Designing a nanobody against the acetolactate synthase small subunit

A phenylalanine on one of the target's helices marks this site on the acetolactate synthase small subunit. Around it lie other hydrophobic side chains and a rim of charged ones. Every structure here is computed, and each effect reflects how a model rates the interface, with nothing measured.

Target: MRHIISILVMNEFGVLSRVVGLFSGRGFNIESLNVAETTDPSVSRMTIVSGGDEKILEQITKQLNKLVPVIKVYDFTDEAHIERELAMVKVSATADNRAEILRIIDIFRAKVIDVSPASYTVEVTGDEDKLEAMLELLRPFGIKEIVRTGRIAMARSPKTARSARTRTKKKNTGG

Starting nanobody: EVQLVESGGGVVQPGGSLRLSCVASRIIVSKSIMAWYRQTPGNQRDWLATIVGERIKAYADSVKGRFTVSRDNAKNTVYLQMNSLRPEDTALYYCRDLNDDYWGQGTLVTVSS

The predicted pose of the binder on its target:
């Protein structure tokens, strides 16, 4: 089961190692990690995508909240949120397929950011489903390289009451 | 403002068929990445099918061979033809533009005797 955890932390020596250590120490495989400063340069937001047991994640969350530099932990797995990732994809391009590659780029609202005699490098932003769809379409042409940021996430408004939704089986539906 | 409106849901017996429609406004479906999802209570939305351009269609393994995505450009509409329906296909079905977070309100499909 994949989880999306967002962590607001003070920028202190060693905080990243301690956070990551809680996941790896309990056998959670971190699939992606993104870290950047907020509007306050002393505060950063980490976004971690990891697979693992929900009960073990609850233990990790409790331990995270005990770390002094940790300001807040968000679990977006089943909460309304927005997520995005930027990827740069270098795809093989020949005279025979350039037009088709450019049509795909246009439909995905991607950008060509570098051109060589044999390749296009393409920048695309979106959620996981959009990025995977583009990669599937580009794969037959030959993908030479992919560089990805990992997902970032933030809460979608309006937020729901946490206690009212904790451990319920039913999820709210809607766009 | 983009709007997506699903319709065509209903109650059907196992083995039956339904065709869902998603009418889009303020986007052009032929220039978009359109996808169908479904959601059962207490679970995440599951991707089912994607249509890109005229000729590129992809399906989740769970529905491959039973479901077909298509579109009608004149009506700016995307369709999901669902055949050989099973009780586990009971869900709320959504269409979506993958370029953005535009979702419809969903149409309920119930497969039961």
């Amino acid at each position: 089961m994949r989880h999306i955890i967002s962590i607001l932390v003070m920028n202190e020596f060693g905080v990243l190692s301690r956070v990551v250590g809680l996941f790896s120490g309990r056998g959670f495989n971190i699939e992606s990690l993104n870290v950047a400063e907020t509007t306050d340069p002393s505060v950063s937001r980490m976004t971690i995508v990891s697979g693992g047991d929900e009960k073990i994640l609850e233990q990790i969350t409790k331990q995270l909240n005990k770390l002094v530099p940790v300001i807040k932990v968000y679990d977006f797995t089943d909460e309304a949120h927005i997520e995005r990732e930027l990827a740069m994809v270098k795809v093989s391009a020949t005279a025979d397929n350039r037009a088709e590659i450019l049509r795909i780029i246009d439909i995905f609202r991607a950008k060509v950011i570098d051109v060589s005699p044999a390749s296009y490098t393409v920048e695309v932003t979106g959620d996981e489903d959009k990025l995977e769809a583009m990669l599937e379409l580009l794969r037959p042409f030959g993908i030479k390289e992919i560089v990805r940021t990992g997902r970032i996430a933030m809460a979608r408004s309006p937020k729901t009451a946490r206690s009212a939704r904790t451990r319920t089986k039913k999820k709210n539906t809607g766009g | 403002e983009v709007q997506l409106v699903e319709s065509g849901g209903g109650v059907v017996q196992p083995g039956g068929s339904l065709r869902l429609s998603c009418v889009a406004s303020r986007i052009i479906v032929s220039k978009s990445i359109m996808a169908w999802y479904r959601q059962t209570p207490g679970n995440q939305r599951d991707w089912l099918a994607t249509i890109v351009g005229e000729r590129i269609k992809a399906y989740a393994d769970s529905v491959k061979g039973r479901f077909t995505v298509s579109r009608d450009n004149a009506k700016n509409t995307v369709y999901l033809q669902m055949n050989s329906l099973r009780p586990e296909d009971t869900a709320l079905y959504y269409c979506r533009d993958l370029n953005d977070d535009y979702w419809g309100q969903g149409t309920l499909v119930t497969v039961s005797s």

Numbering runs sequentially along each chain, without an antibody scheme. That phenylalanine is the target's F108, flanked by I107 and R109. All substitutions are in the nanobody, and each mutant is built on and compared with the current lead, the best design so far.

1. What does I33K+V52I do to the starting design? It is predicted to diminish binding sharply. In the lead, I33 of CDR1 rests against the target's F108 and K130, while V52 of CDR2 meets the target's I107, F108 and L137. The mutant has no reliable placement. Lysine may bring an unwelcome charge near target K130, or isoleucine may crowd the hydrophobic patch.

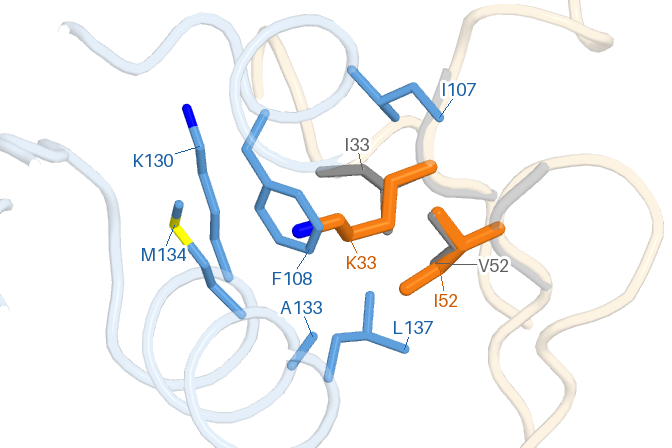
I33K+V52I is overlaid on the earlier pose near target I107, F108, K130 and L137, with old side chains gray, new ones orange and target residues blue. Only one of the repeated predictions is pictured each time, with dashes for its possible hydrogen bonds; some don't hold up in repeat predictions, and the text doesn't count them.

2. How does G53N+D101F fare? The calculation strongly disfavors it and cannot settle on a pose. G53 in CDR2 only grazes the target's I107, but D101 in CDR3 forms salt bridges with the target's R84 and R156. Phenylalanine cannot pair with those arginines, a plausible cost, though the asparagine may also contribute.

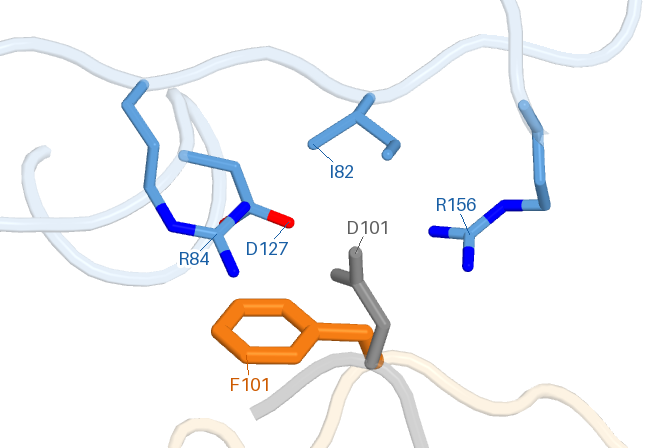
D101F is shown with target I82, R84, D127 and R156.

3. What about N99R+D101H, both in CDR3? This mutant is far less likely to bind, by the model, and its position is uncertain. The lead's N99 hydrogen-bonds to the target's I107 backbone and K130, and leans on target R109. Arginine could be repelled by those basic neighbors, while histidine lacks the negative charge of the nanobody's D101.

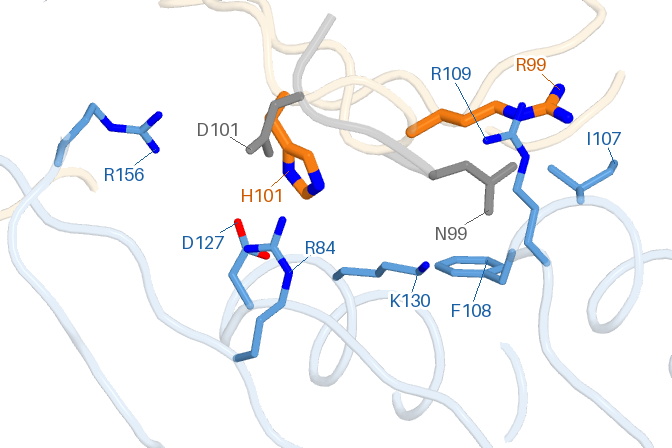
N99R+D101H appears among target R84, I107, R109, K130 and R156.

4. Does S32I+D101E help or hurt? It is disfavored by the calculation. S32 in CDR1 just brushes the target's I107, and isoleucine adds bulk there. Glutamate keeps the charge facing the target's R84 and R156 but reaches farther. With no dependable pose, either change could be responsible.

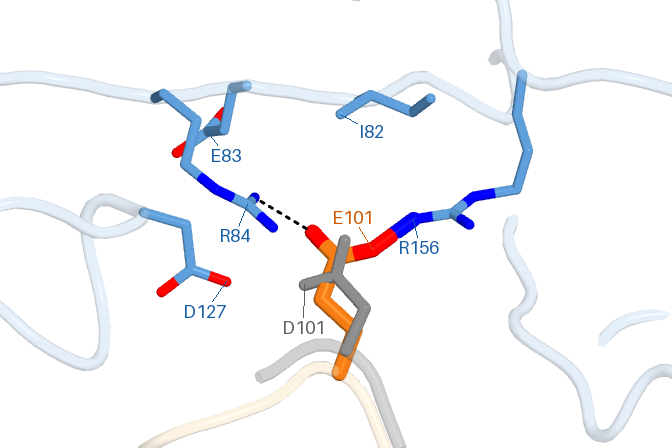
D101E is drawn beside target R84, D127 and R156.

5. What happens with V52F+L98F? Predicted binding falls steeply, and no convincing complex emerges. The nanobody's V52 sits on the hydrophobic patch, and L98 in CDR3 lies along the target's D129 and K130. Both positions stay nonpolar, so the size and rigidity of the rings may be the trouble.

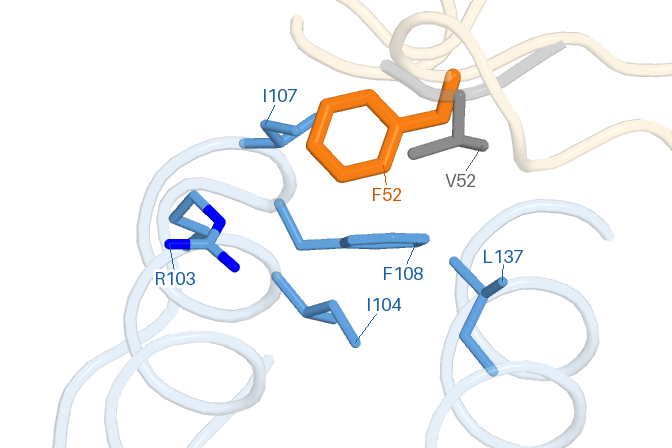
V52F is superimposed on the earlier pose by target I104, I107, F108 and L137.

6. And V52A+I56P, both in CDR2? The model finds binding much less likely and leaves the pose unresolved. The lead's V52 and I56 both touch the target's L137. Alanine offers less hydrophobic surface, and proline may bend the loop, so together they could leave the patch poorly covered.

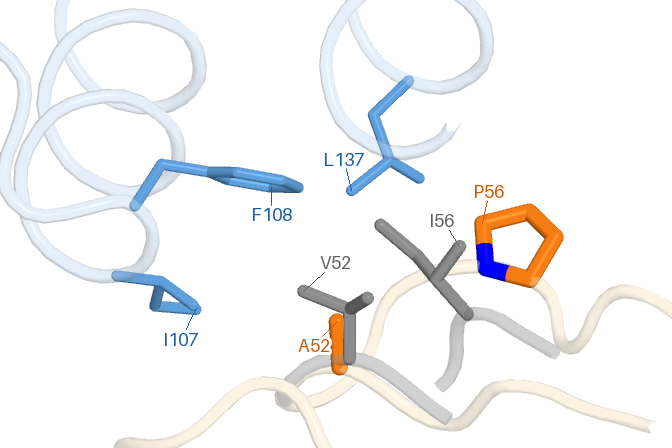
V52A+I56P is shown against target I107, F108 and L137.

7. Where does L98R+D101S lead? It is heavily disfavored by the calculation, without a trustworthy pose. Arginine at nanobody position 98 might pair with the target's D129, but would also approach target K130. Serine at 101 gives up the salt bridges to target R84 and R156. CDR3 may become too positive for this surface.

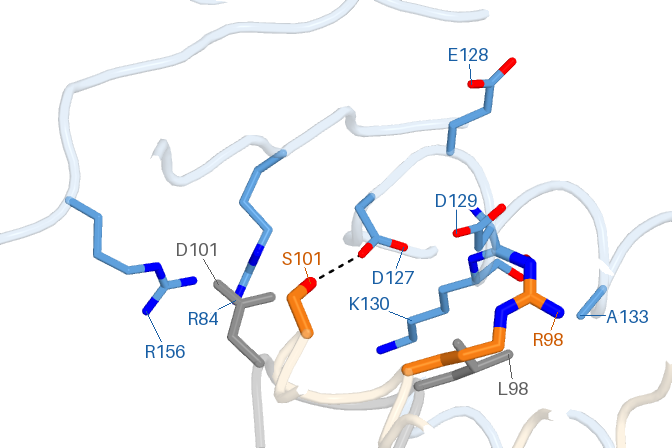
L98R+D101S appears with target R84, D129, K130 and R156.

8. How does the model treat D100Y+D101W? It predicts greatly diminished binding and cannot place the nanobody firmly. In the lead's CDR3, D100 pairs with the target's R109, and D101 with the target's R84 and R156. Aromatic rings can stack on arginine, but here they apparently do not make up for the lost charges.

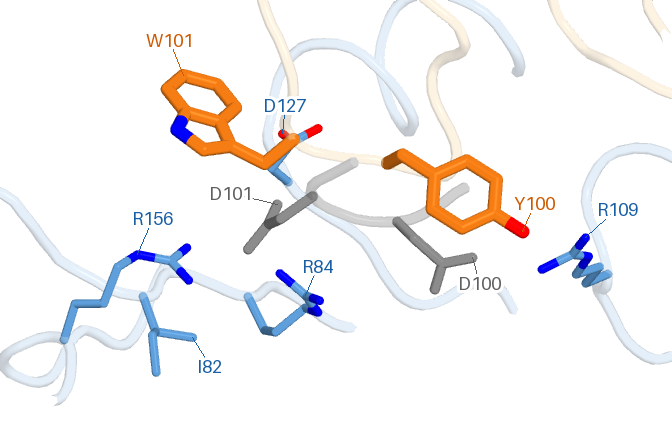
D100Y+D101W is drawn with target R84, R109 and R156.

9. What comes of combining S32I+L98F? The calculation disfavors it by a wide margin, and the pose is again unclear. Both substitutions enlarge nanobody side chains, one near the target's I107 and the other against target D129 and K130. Each has already appeared in a disfavored pair, but neither has been tried alone.

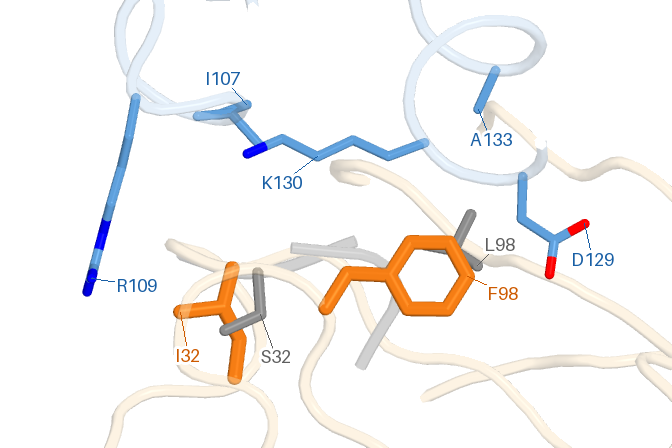
S32I+L98F is shown near target I107, R109, D129 and K130.

10. What is the effect of K31V+D100Q? The mutant is much less likely to bind, by the model, which finds no secure orientation for it. K31 in CDR1 only skims the target's I107. Glutamine at nanobody position 100 stays polar but cannot form the salt bridge with target R109, which may be the greater cost.

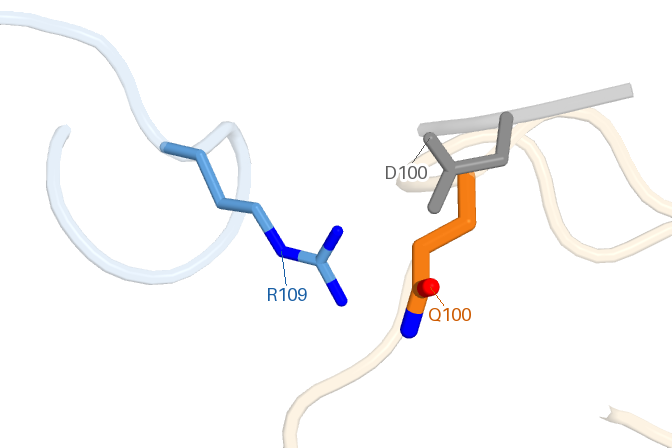
D100Q is laid over the earlier pose next to target R109.

11. What does I33P+L98M do? It is predicted to boost binding and becomes the current lead. The pose shifts, and the nanobody's P33 meets target I107 and F108, where I33 met F108 and K130. Its M98 keeps leucine's contacts with target D129 and K130 and also reaches A133. Nanobody N99 gains contact with target F108, while R96 in CDR3 loses its salt bridge to target D129. Compact proline and flexible, unbranched methionine may allow a closer fit, though their contributions cannot be separated.

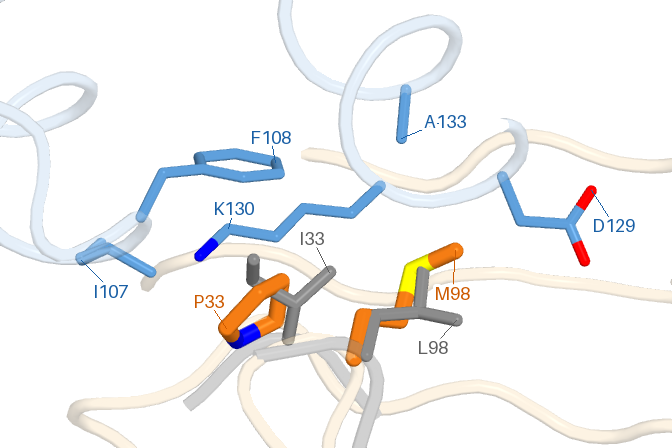
I33P+L98M appears with target I107, F108, D129, K130 and A133.

12. How does R96S+M98I compare with this lead? Predicted binding drops severely, with no reliable pose. Serine removes the salt bridge between the nanobody's R96 and the target's D127. Isoleucine, shorter than methionine and branched near the backbone, may fit less well along target D129, K130 and A133.

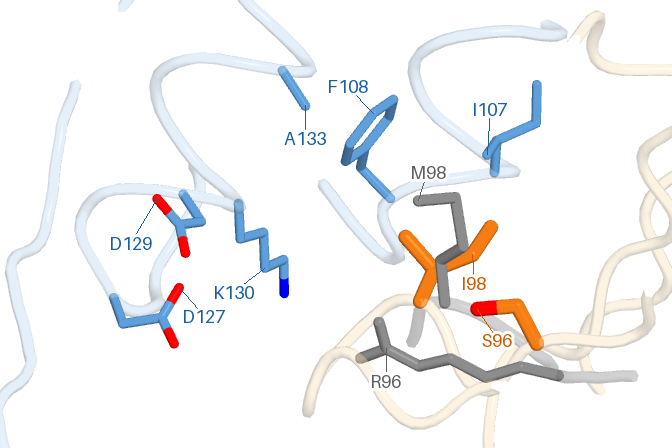
R96S+M98I is drawn near target D127, D129, K130 and A133.

13. What about G53T+A58V, both in CDR2? The calculation favors it, and it takes over as the current lead, retaining P33 and M98. The nanobody's T53 rests on target R103, where glycine only grazed I107. Its V58 meets target E136 and L137, where alanine had no consistent contact. As the pose shifts, nanobody I56 picks up target E100, while V52 leaves target L137 and N99 leaves target F108. Modestly larger side chains seem to extend the packing across the helices, although either substitution could account for the gain.

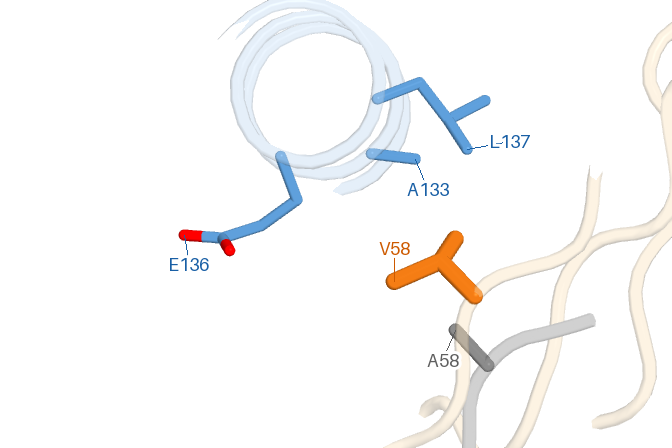
A58V is shown beside target A133, E136 and L137.

14. Does S32R+P33L in CDR1 help or hurt? It is predicted to diminish binding greatly, and the arrangement becomes uncertain. Leucine replaces the compact ring that sits on the target's I107 and F108, perhaps altering the loop's shape. Arginine at nanobody position 32 adds bulk and positive charge not far from target R109.

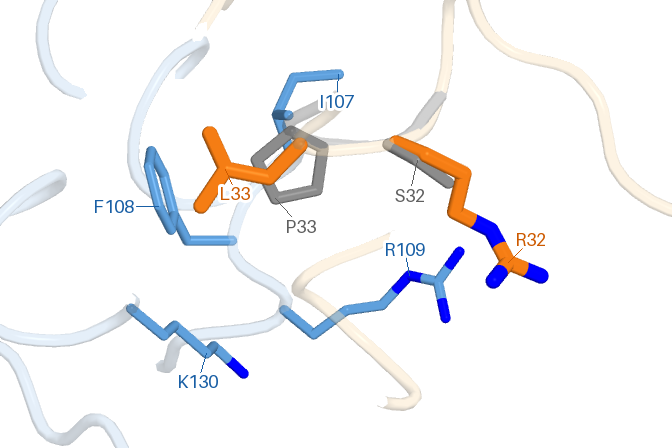
S32R+P33L is overlaid on the earlier pose near target I107, F108, R109 and K130.

15. What follows from K31R+D101E, which preserves both charges? It is less likely to bind, by the model. The nanobody's R31 skims target I107 just as lysine did. Its E101 keeps the salt bridges to target R84 and R156, along with the proximity to negatively charged target D127, and V52 even regains target L137. The contacts do not explain the decline.

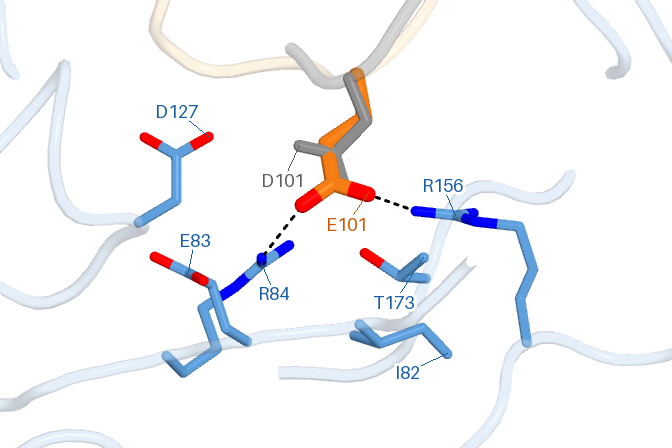
D101E appears with target R84, D127 and R156.

16. How does S32R+N99F fare? The calculation strongly disfavors it and gives no dependable pose. Phenylalanine's ring cannot make the hydrogen bonds that the nanobody's N99 forms with the target's I107 backbone and K130. Arginine at nanobody position 32 again adds charge near a basic rim, so the cause may be shared.

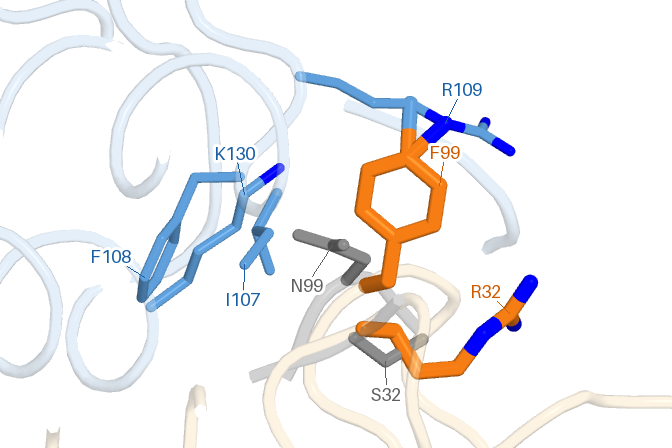
S32R+N99F is drawn among target I107, F108, R109 and K130.

The best design overall is mutant 13, carrying I33P+G53T+A58V+L98M. It is predicted to bind far better than the start, and its interface is modelled with confidence.

Final nanobody: EVQLVESGGGVVQPGGSLRLSCVASRIIVSKSPMAWYRQTPGNQRDWLATIVTERIKVYADSVKGRFTVSRDNAKNTVYLQMNSLRPEDTALYYCRDMNDDYWGQGTLVTVSS

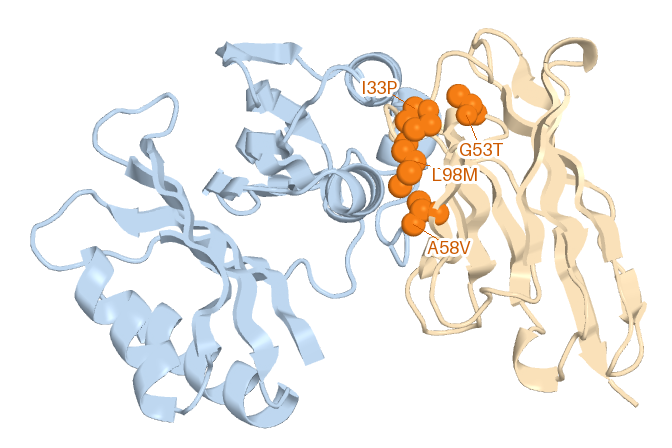
The whole final complex is shown with the target pale blue, the nanobody pale orange and the side chains that differ from the start as orange spheres.

What does this target want from a binder? The predictions favor compact hydrophobic side chains over its I107 and F108, supplied by the nanobody's P33 and V52. They also favor moderate bulk along the helices: nanobody T53 on target R103, I56 on target E100, I104 and L137, V58 on target E136 and L137, and a flexible M98 along target D129, K130 and A133.

At the rim, the predictions favor matched polar partners. The nanobody's D101 pairs with target R84 and R156, and its R96 with target D127. Its N99 hydrogen-bonds to the target's I107 backbone and K130, and its framework Y37 to target D129. Nanobody D100 also seems worth keeping, although its salt bridge to target R109 is not among the final contacts.

The calculations argue against aromatic rings at nanobody positions 52 and 98 to 101, added positive charge at 32, 33, 98 or 99, and any of the tested replacements for D101, even glutamate. Because every substitution came with a partner, these preferences remain inferences from pairs.